# Changing a minibinder against a bacterial oxidoreductase domain

The starting design was a 93-residue minibinder modelled against a bacterial pyruvate/ketoisovalerate oxidoreductase catalytic domain-containing protein.

Target sequence: MNYDILTAGTGGQGVLTTGVFLAKIAILEKKQVTWLPSYGAEKRGGFSFCDVVISDEEIFSPMVETPDSIMVFDQRAYDNYKSKISEKTVVISNSSLTKIDSVCPGKVLEIPASDMAARLKFPRALNIIMTGAFMHASGVLEEKSAYSIIEEMMKGKDEEFLEKNILAYRAGIKAAKEIISGK

Starting design: MRIVVRLWNNDDGDVDFKVYVGISDDDDDDEVDEFLDEVIDLLLPDFSDEDRKEAKRRLRRNRKRARRRRRRRRRRRDDDDAPPSFVLRIRIR

The two are predicted to dock like this:
Amino acid sequence: MNYDILTAGTGGQGVLTTGVFLAKIAILEKKQVTWLPSYGAEKRGGFSFCDVVISDEEIFSPMVETPDSIMVFDQRAYDNYKSKISEKTVVISNSSLTKIDSVCPGKVLEIPASDMAARLKFPRALNIIMTGAFMHASGVLEEKSAYSIIEEMMKGKDEEFLEKNILAYRAGIKAAKEIISGK
Amino acid sequence: MRIVVRLWNNDDGDVDFKVYVGISDDDDDDEVDEFLDEVIDLLLPDFSDEDRKEAKRRLRRNRKRARRRRRRRRRRRDDDDAPPSFVLRIRIR
């Protein structure tokens, strides 16, 4: 198995943290992983991105040229990366901040993740909601494995904070499931 | 500058990682240090303070070695060589 992921958005949306989150889930599942975070993007107007490669075998290139999935957190991310989308690409878009071209060749899931985070009164959940949608839509990693990593990342925080992150993750899964099932 | 982090499970069941750092003559040393610190803080939030300090020391030491190797290569040759890289290996339990 080999799975190539691009994640992009603006600084403060949790883009780099999303890449680390996916890497930790992959390691928990005994995969090999590379994480290639953007450098200097915060100083150039806040564009943030990373490449994540997950594999059962040795990874020769950490660079993602033809992604299996792309997670776009805002319009600039989509505009910058849309040329890398092919018919195989699963596109997870934050539709609260992103409009996808009608001619986009990918398999698009439009997740209103910023609006969902606001409804949960937890705006910092954006990246967790997007991750939940990605986990369900891609199936590349077990959805249950993410709970262990959420618990690890929330270690030492109050229980309410953990519960909010779990709720956000499940909301992302549910949203993707409804789109895929036609409901 | 480019940082690549590779992670895998070793034979003992612990998590190992390697950090590959490609730097150029134009890279600002303070920005490199800051980005390396950010990468460490994201990957190793559960490390003890001492383990975090050691990982940061190793990253800085390896960056210094890479810069010294580049200076020696330039003195021996006038050609531009590939950007220096280094590997830091840390066992995570």

The binder's first strand paired with a target strand, V5 and L7 making backbone hydrogen bonds to target W35 and V33. Its first helix lay alongside, with F35 against target P37, S38 and Y39, and L42 and L43 against target W35. All structures and binding outcomes here were computed, and none was measured.

## Round 1: D27F

Of the starting design and the D27F variant, the better predicted binder was the starting design, by far. Binder D27, in a loop, had grazed target Y39, whereas phenylalanine found no lasting partner. The change may have exposed a hydrophobic ring without compensation.

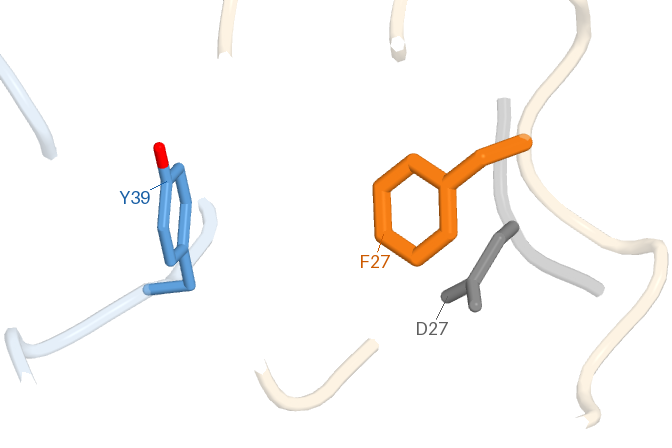
D27F near target Y39, with the old side chain gray, the new one orange and the target's residues blue. Each close-up shows one of several predicted models, with close polar atoms joined by dashes; the text counts only contacts that most of the models share.

## Round 2: M1I

Judged against the starting design, the M1I variant's predicted hold was firmer, and the change was kept. Both side chains rested against target Y39 from the binder's N-terminus, so the contacts alone did not explain the gain.

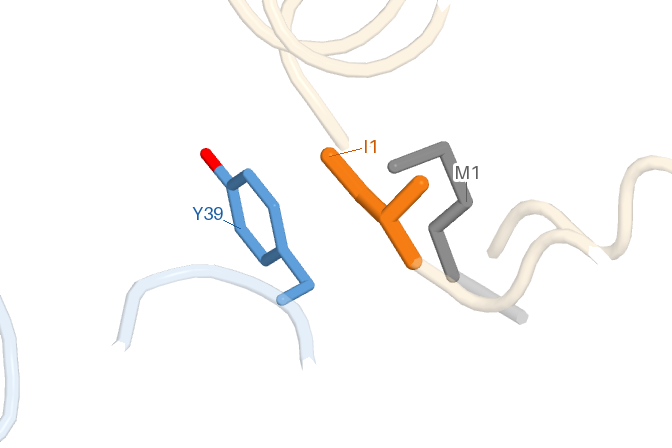
M1I beside target Y39.

## Round 3: F35V

F35V made predicted binding weaker than in the best design so far. The binder's phenylalanine had spanned target P37, S38 and Y39, but valine reached only Y39. It was probably too small to cover this stretch.

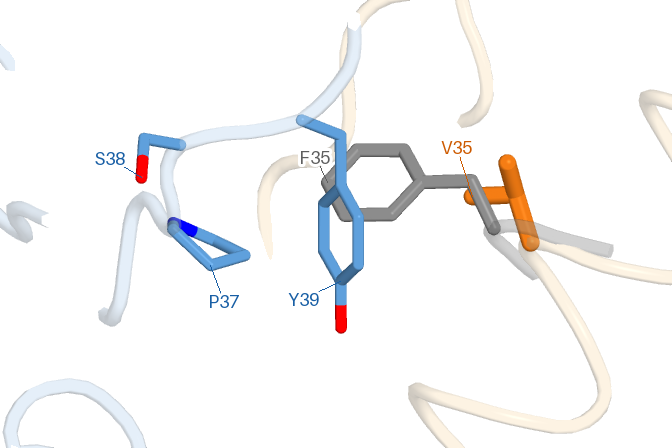
F35V with target P37, S38 and Y39.

## Round 4: V4Q and L7M

Between the best design so far and the V4Q, L7M variant, predictions strongly favored the former. Both strand positions kept their partners: target L36 and P62 for Q4, and target I27 and V33 for M7. Binder I1 and E31 lost touch with target Y39, but this round could not apportion blame.

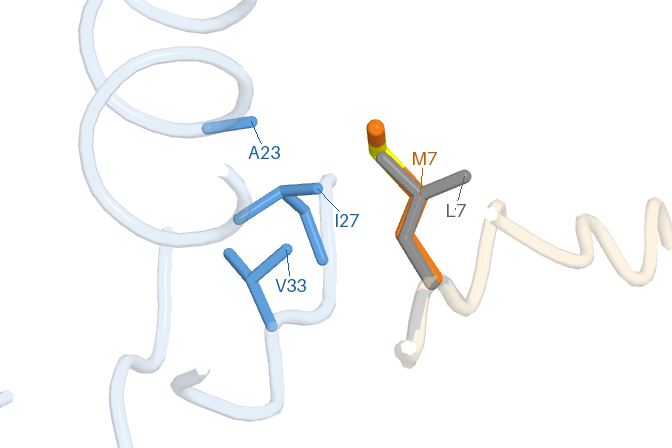
L7M with target A23, I27 and V33.

## Round 5: R2Y and V39L

With R2Y and V39L, the modelled hold was much looser than that of the best design so far. Binder R2 had lain against target L36 and M63, while tyrosine made no stable contact. In the helix, L39 still met target W35. The lost strand contacts may have mattered, although neither change was isolated.

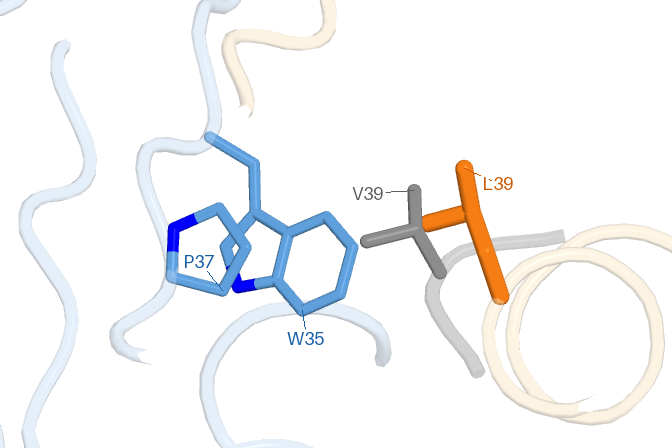
V39L with target W35 and P37.

## Round 6: V4Q

V4Q alone made predicted binding much weaker. Glutamine still touched target L36 and P62, while binder E31 lost its hydrogen bond to target Y39. The local contacts offered little explanation, but V4Q could evidently harm this design without L7M.

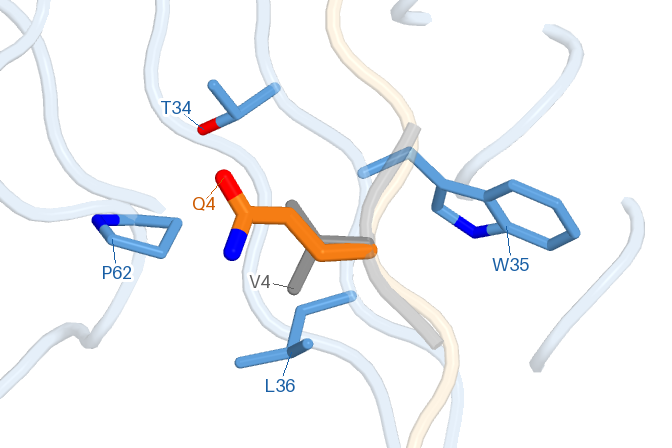
V4Q with target T34, W35, L36 and P62.

## Round 7: I3L and N9R

The best design so far was expected to bind far better than the I3L, N9R variant. Binder I3 had brushed target W35, L36 and P37, and N9, further along the strand, had met target I27 and K30. The variant could not be placed reliably, leaving no new contacts to interpret.

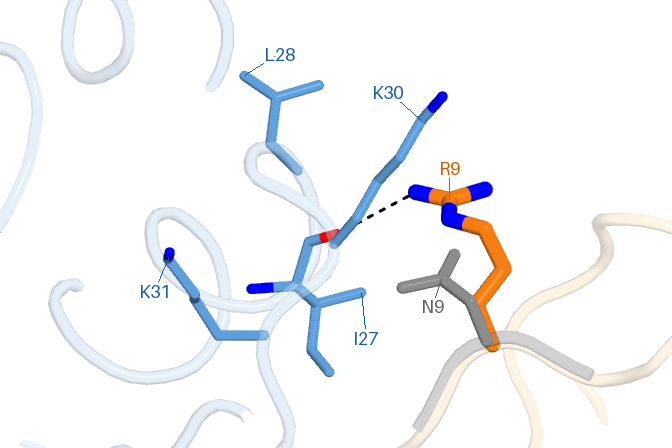
N9R with target I27, L28, K30 and K31.

## Round 8: N9R

Against the best design so far, N9R alone gave a much looser predicted hold. Arginine kept the hydrogen bond to the backbone of target I27 but lost contact with target K30. A long, positive side chain may be unwelcome beside that lysine.

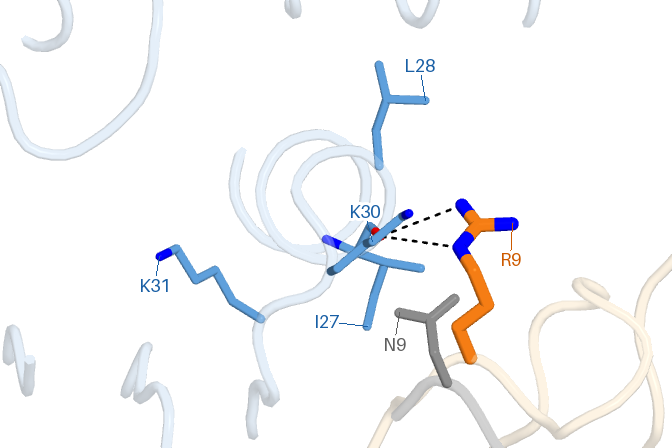
N9R beside target I27, L28, K30 and K31.

## Round 9: V39A

V39A left predicted binding about the same and was not kept. Alanine touched target W35 as valine had, suggesting that this helix position needed little bulk.

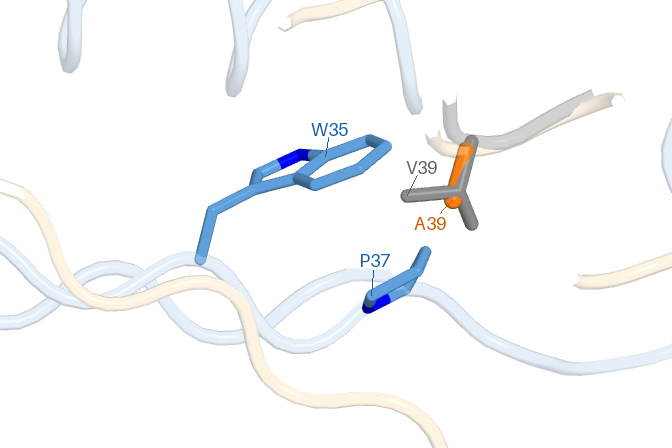
V39A with target W35 and P37.

## Round 10: I1L and P45S

Of the best design so far and the I1L, P45S variant, the better predicted binder was the variant, and both changes were carried forward. Leucine retained the contact with target Y39. In the loop after the helix, proline had lacked a consistent partner, whereas serine's hydroxyl formed a hydrogen bond with target K24.

Binder I3, F35 and L42 also gained contacts with target P37, L16 and T17, respectively. The new bond and closer fit plausibly helped, but neither change could be credited alone.

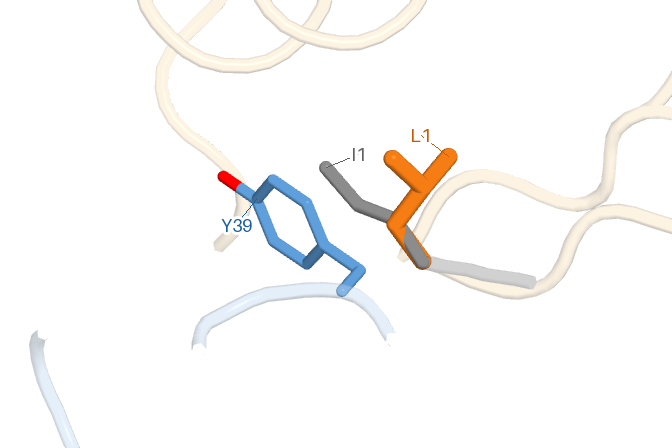
I1L beside target Y39.

## Round 11: L1Q and I3L

Judged against the new best design so far, the L1Q, I3L variant's computed hold was far looser. Glutamine gave up leucine's contact with target Y39, while binder position 3 still met target P37. Losing a nonpolar partner for the tyrosine ring was a possible cause, though I3L may have contributed.

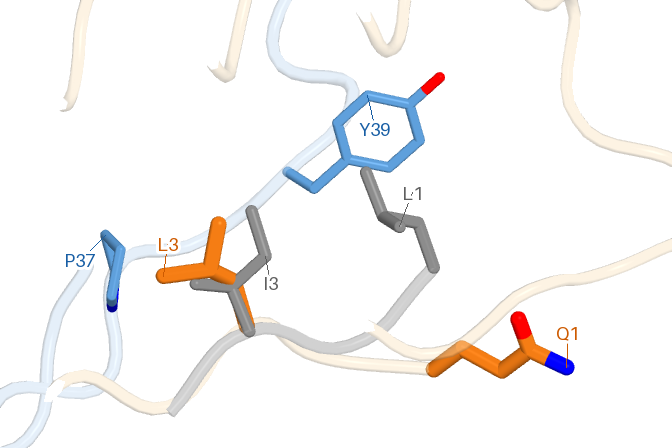
L1Q and I3L with target P37 and Y39.

## Round 12: F35L

F35L weakened predicted binding. Phenylalanine had covered target L16, P37, S38 and Y39, whereas leucine touched only Y39 and G40. As with valine, hydrophobicity alone seemed unable to replace the ring's broad surface.

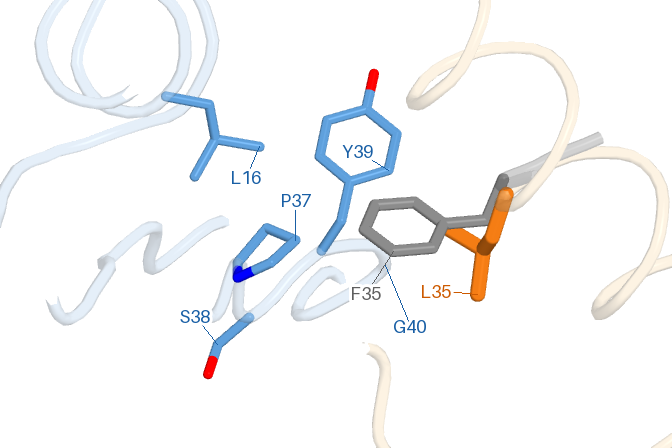
F35L with target L16, P37, S38, Y39 and G40.

## Round 13: L42I

Neither the L42I variant nor the best design so far was the clearly better predicted binder, so leucine stayed. Isoleucine preserved the helix's contacts with target L16, T17 and W35 and added V20. This largely nonpolar patch apparently accepted either shape.

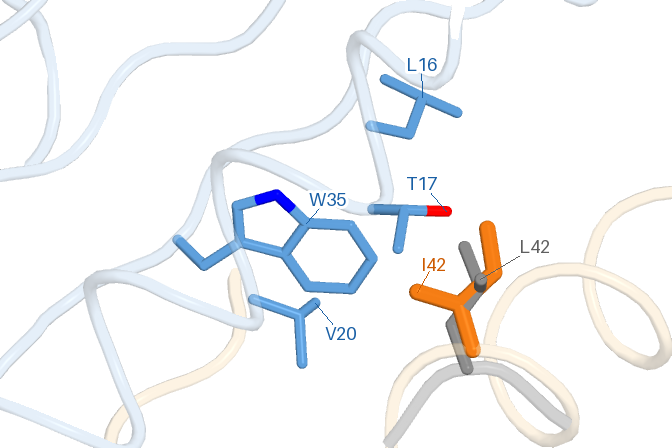
L42I with target L16, T17, V20 and W35.

## Round 14: V4Q

V4Q, now made alongside L1 and S45, gave a predicted hold about as firm as that of the best design so far, and was not kept. Glutamine again retained valine's contacts with target L36 and P62. The contrast with round 6 suggested that its cost depended on the rest of the binder.

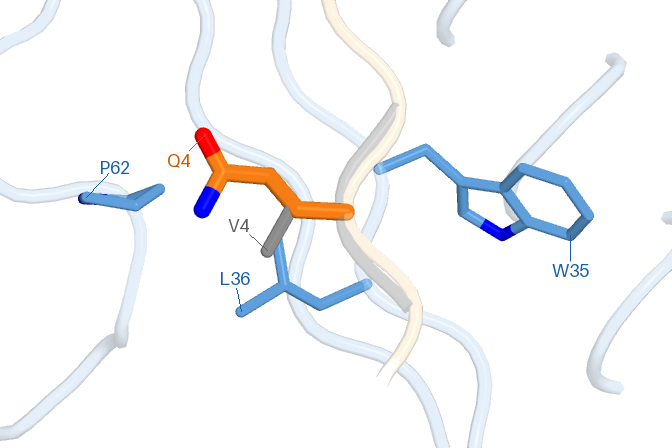
V4Q with target W35, L36 and P62.

## Round 15: L42T and L43E

Together, L42T and L43E made predicted binding far weaker. Both leucines had leaned on target W35, with L42 also reaching target L16 and T17. No reliable bound arrangement emerged for the variant. Polar and charged replacements probably disrupted this hydrophobic face, though their separate effects were unknown.

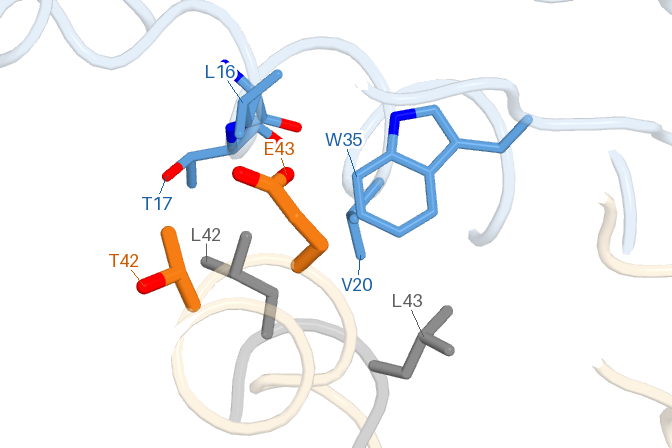
L42T and L43E laid onto the earlier design's pose, with target L16, T17, V20 and W35.

## Round 16: L1W and F35Q

Of the L1W, F35Q variant and the best design so far, the latter was predicted to bind better. Tryptophan maintained leucine's contact with target Y39. Glutamine also touched Y39 but lost target L16, P37 and S38. This echoed earlier losses at binder position 35, without excluding an effect of L1W.

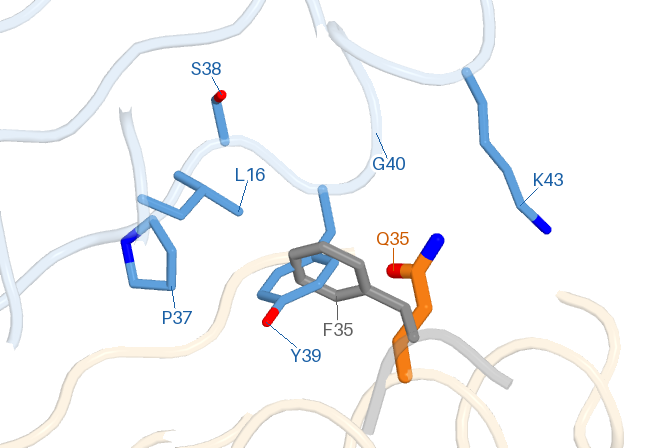
F35Q with target L16, P37, S38, Y39, G40 and K43.

## Round 17: R6E and F35Y

The R6E, F35Y variant's modelled hold was looser than that of the best design so far. Glutamate lost arginine's hydrogen bond to the backbone of target I59 and only skimmed target V33 and T34. Tyrosine stayed against target Y39 and hydrogen-bonded to the backbone of G40, but left L16, P37 and S38. Either change could have been responsible.

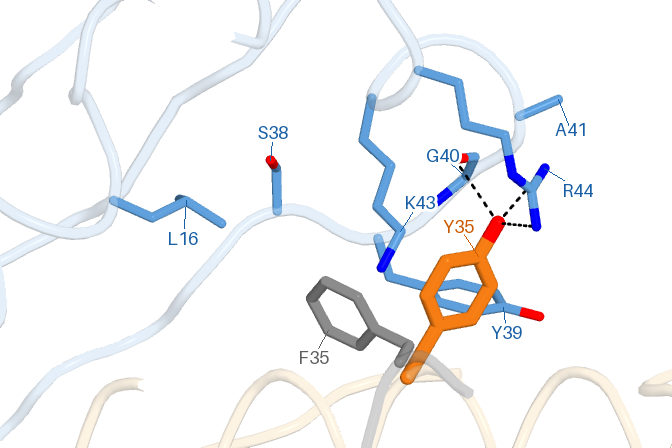
F35Y with target L16, S38, Y39 and G40 among the surrounding residues.

## Round 18: L7M

L7M made little difference to predicted binding and was not kept. Methionine, also nonpolar, preserved leucine's contacts with target I27 and V33, including the backbone hydrogen bond to V33.

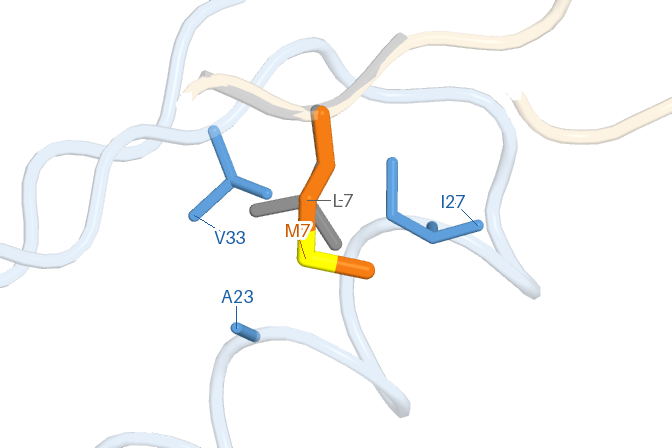
L7M beside target A23, I27 and V33.

## The final design: M1L and P45S

The best design overall came from round 10. It had a confidently modelled interface and was predicted to bind far better than the start.

Final design: LRIVVRLWNNDDGDVDFKVYVGISDDDDDDEVDEFLDEVIDLLLSDFSDEDRKEAKRRLRRNRKRARRRRRRRRRRRDDDDAPPSFVLRIRIR

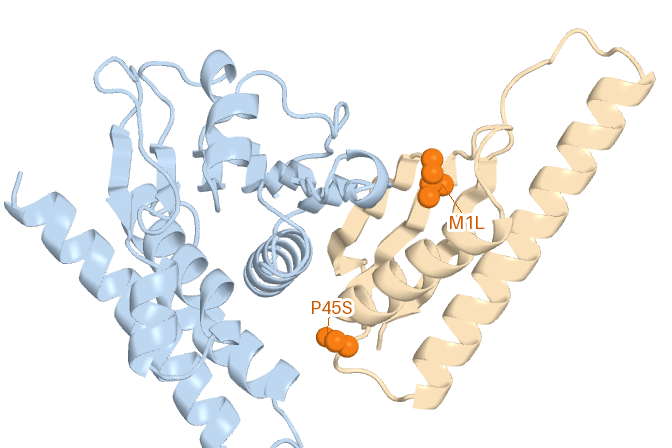
The final complex, with the target pale blue, the binder pale orange and the side chains from M1L and P45S as orange spheres.

## What this target wants from a binder

The predictions favored a binder strand paired through V5 and L7 with target W35 and V33, beside a helix presenting a hydrophobic face. Phenylalanine was preferred at binder position 35, where every replacement lost target P37 and S38. Around target W35, the favored binder side chains were nonpolar: valine or alanine at 39, leucine or isoleucine at 42, and leucine at 43. Binder position 7 accepted leucine or methionine.

At the edges, the predictions favored binder L1 against target Y39 together with binder S45 bonded to target K24, while binder R6 reached the backbone of target I59. Valine was the safer choice at binder position 4. The predictions argued against phenylalanine at binder position 27, arginine at 9, and polar replacements at 42 and 43 together.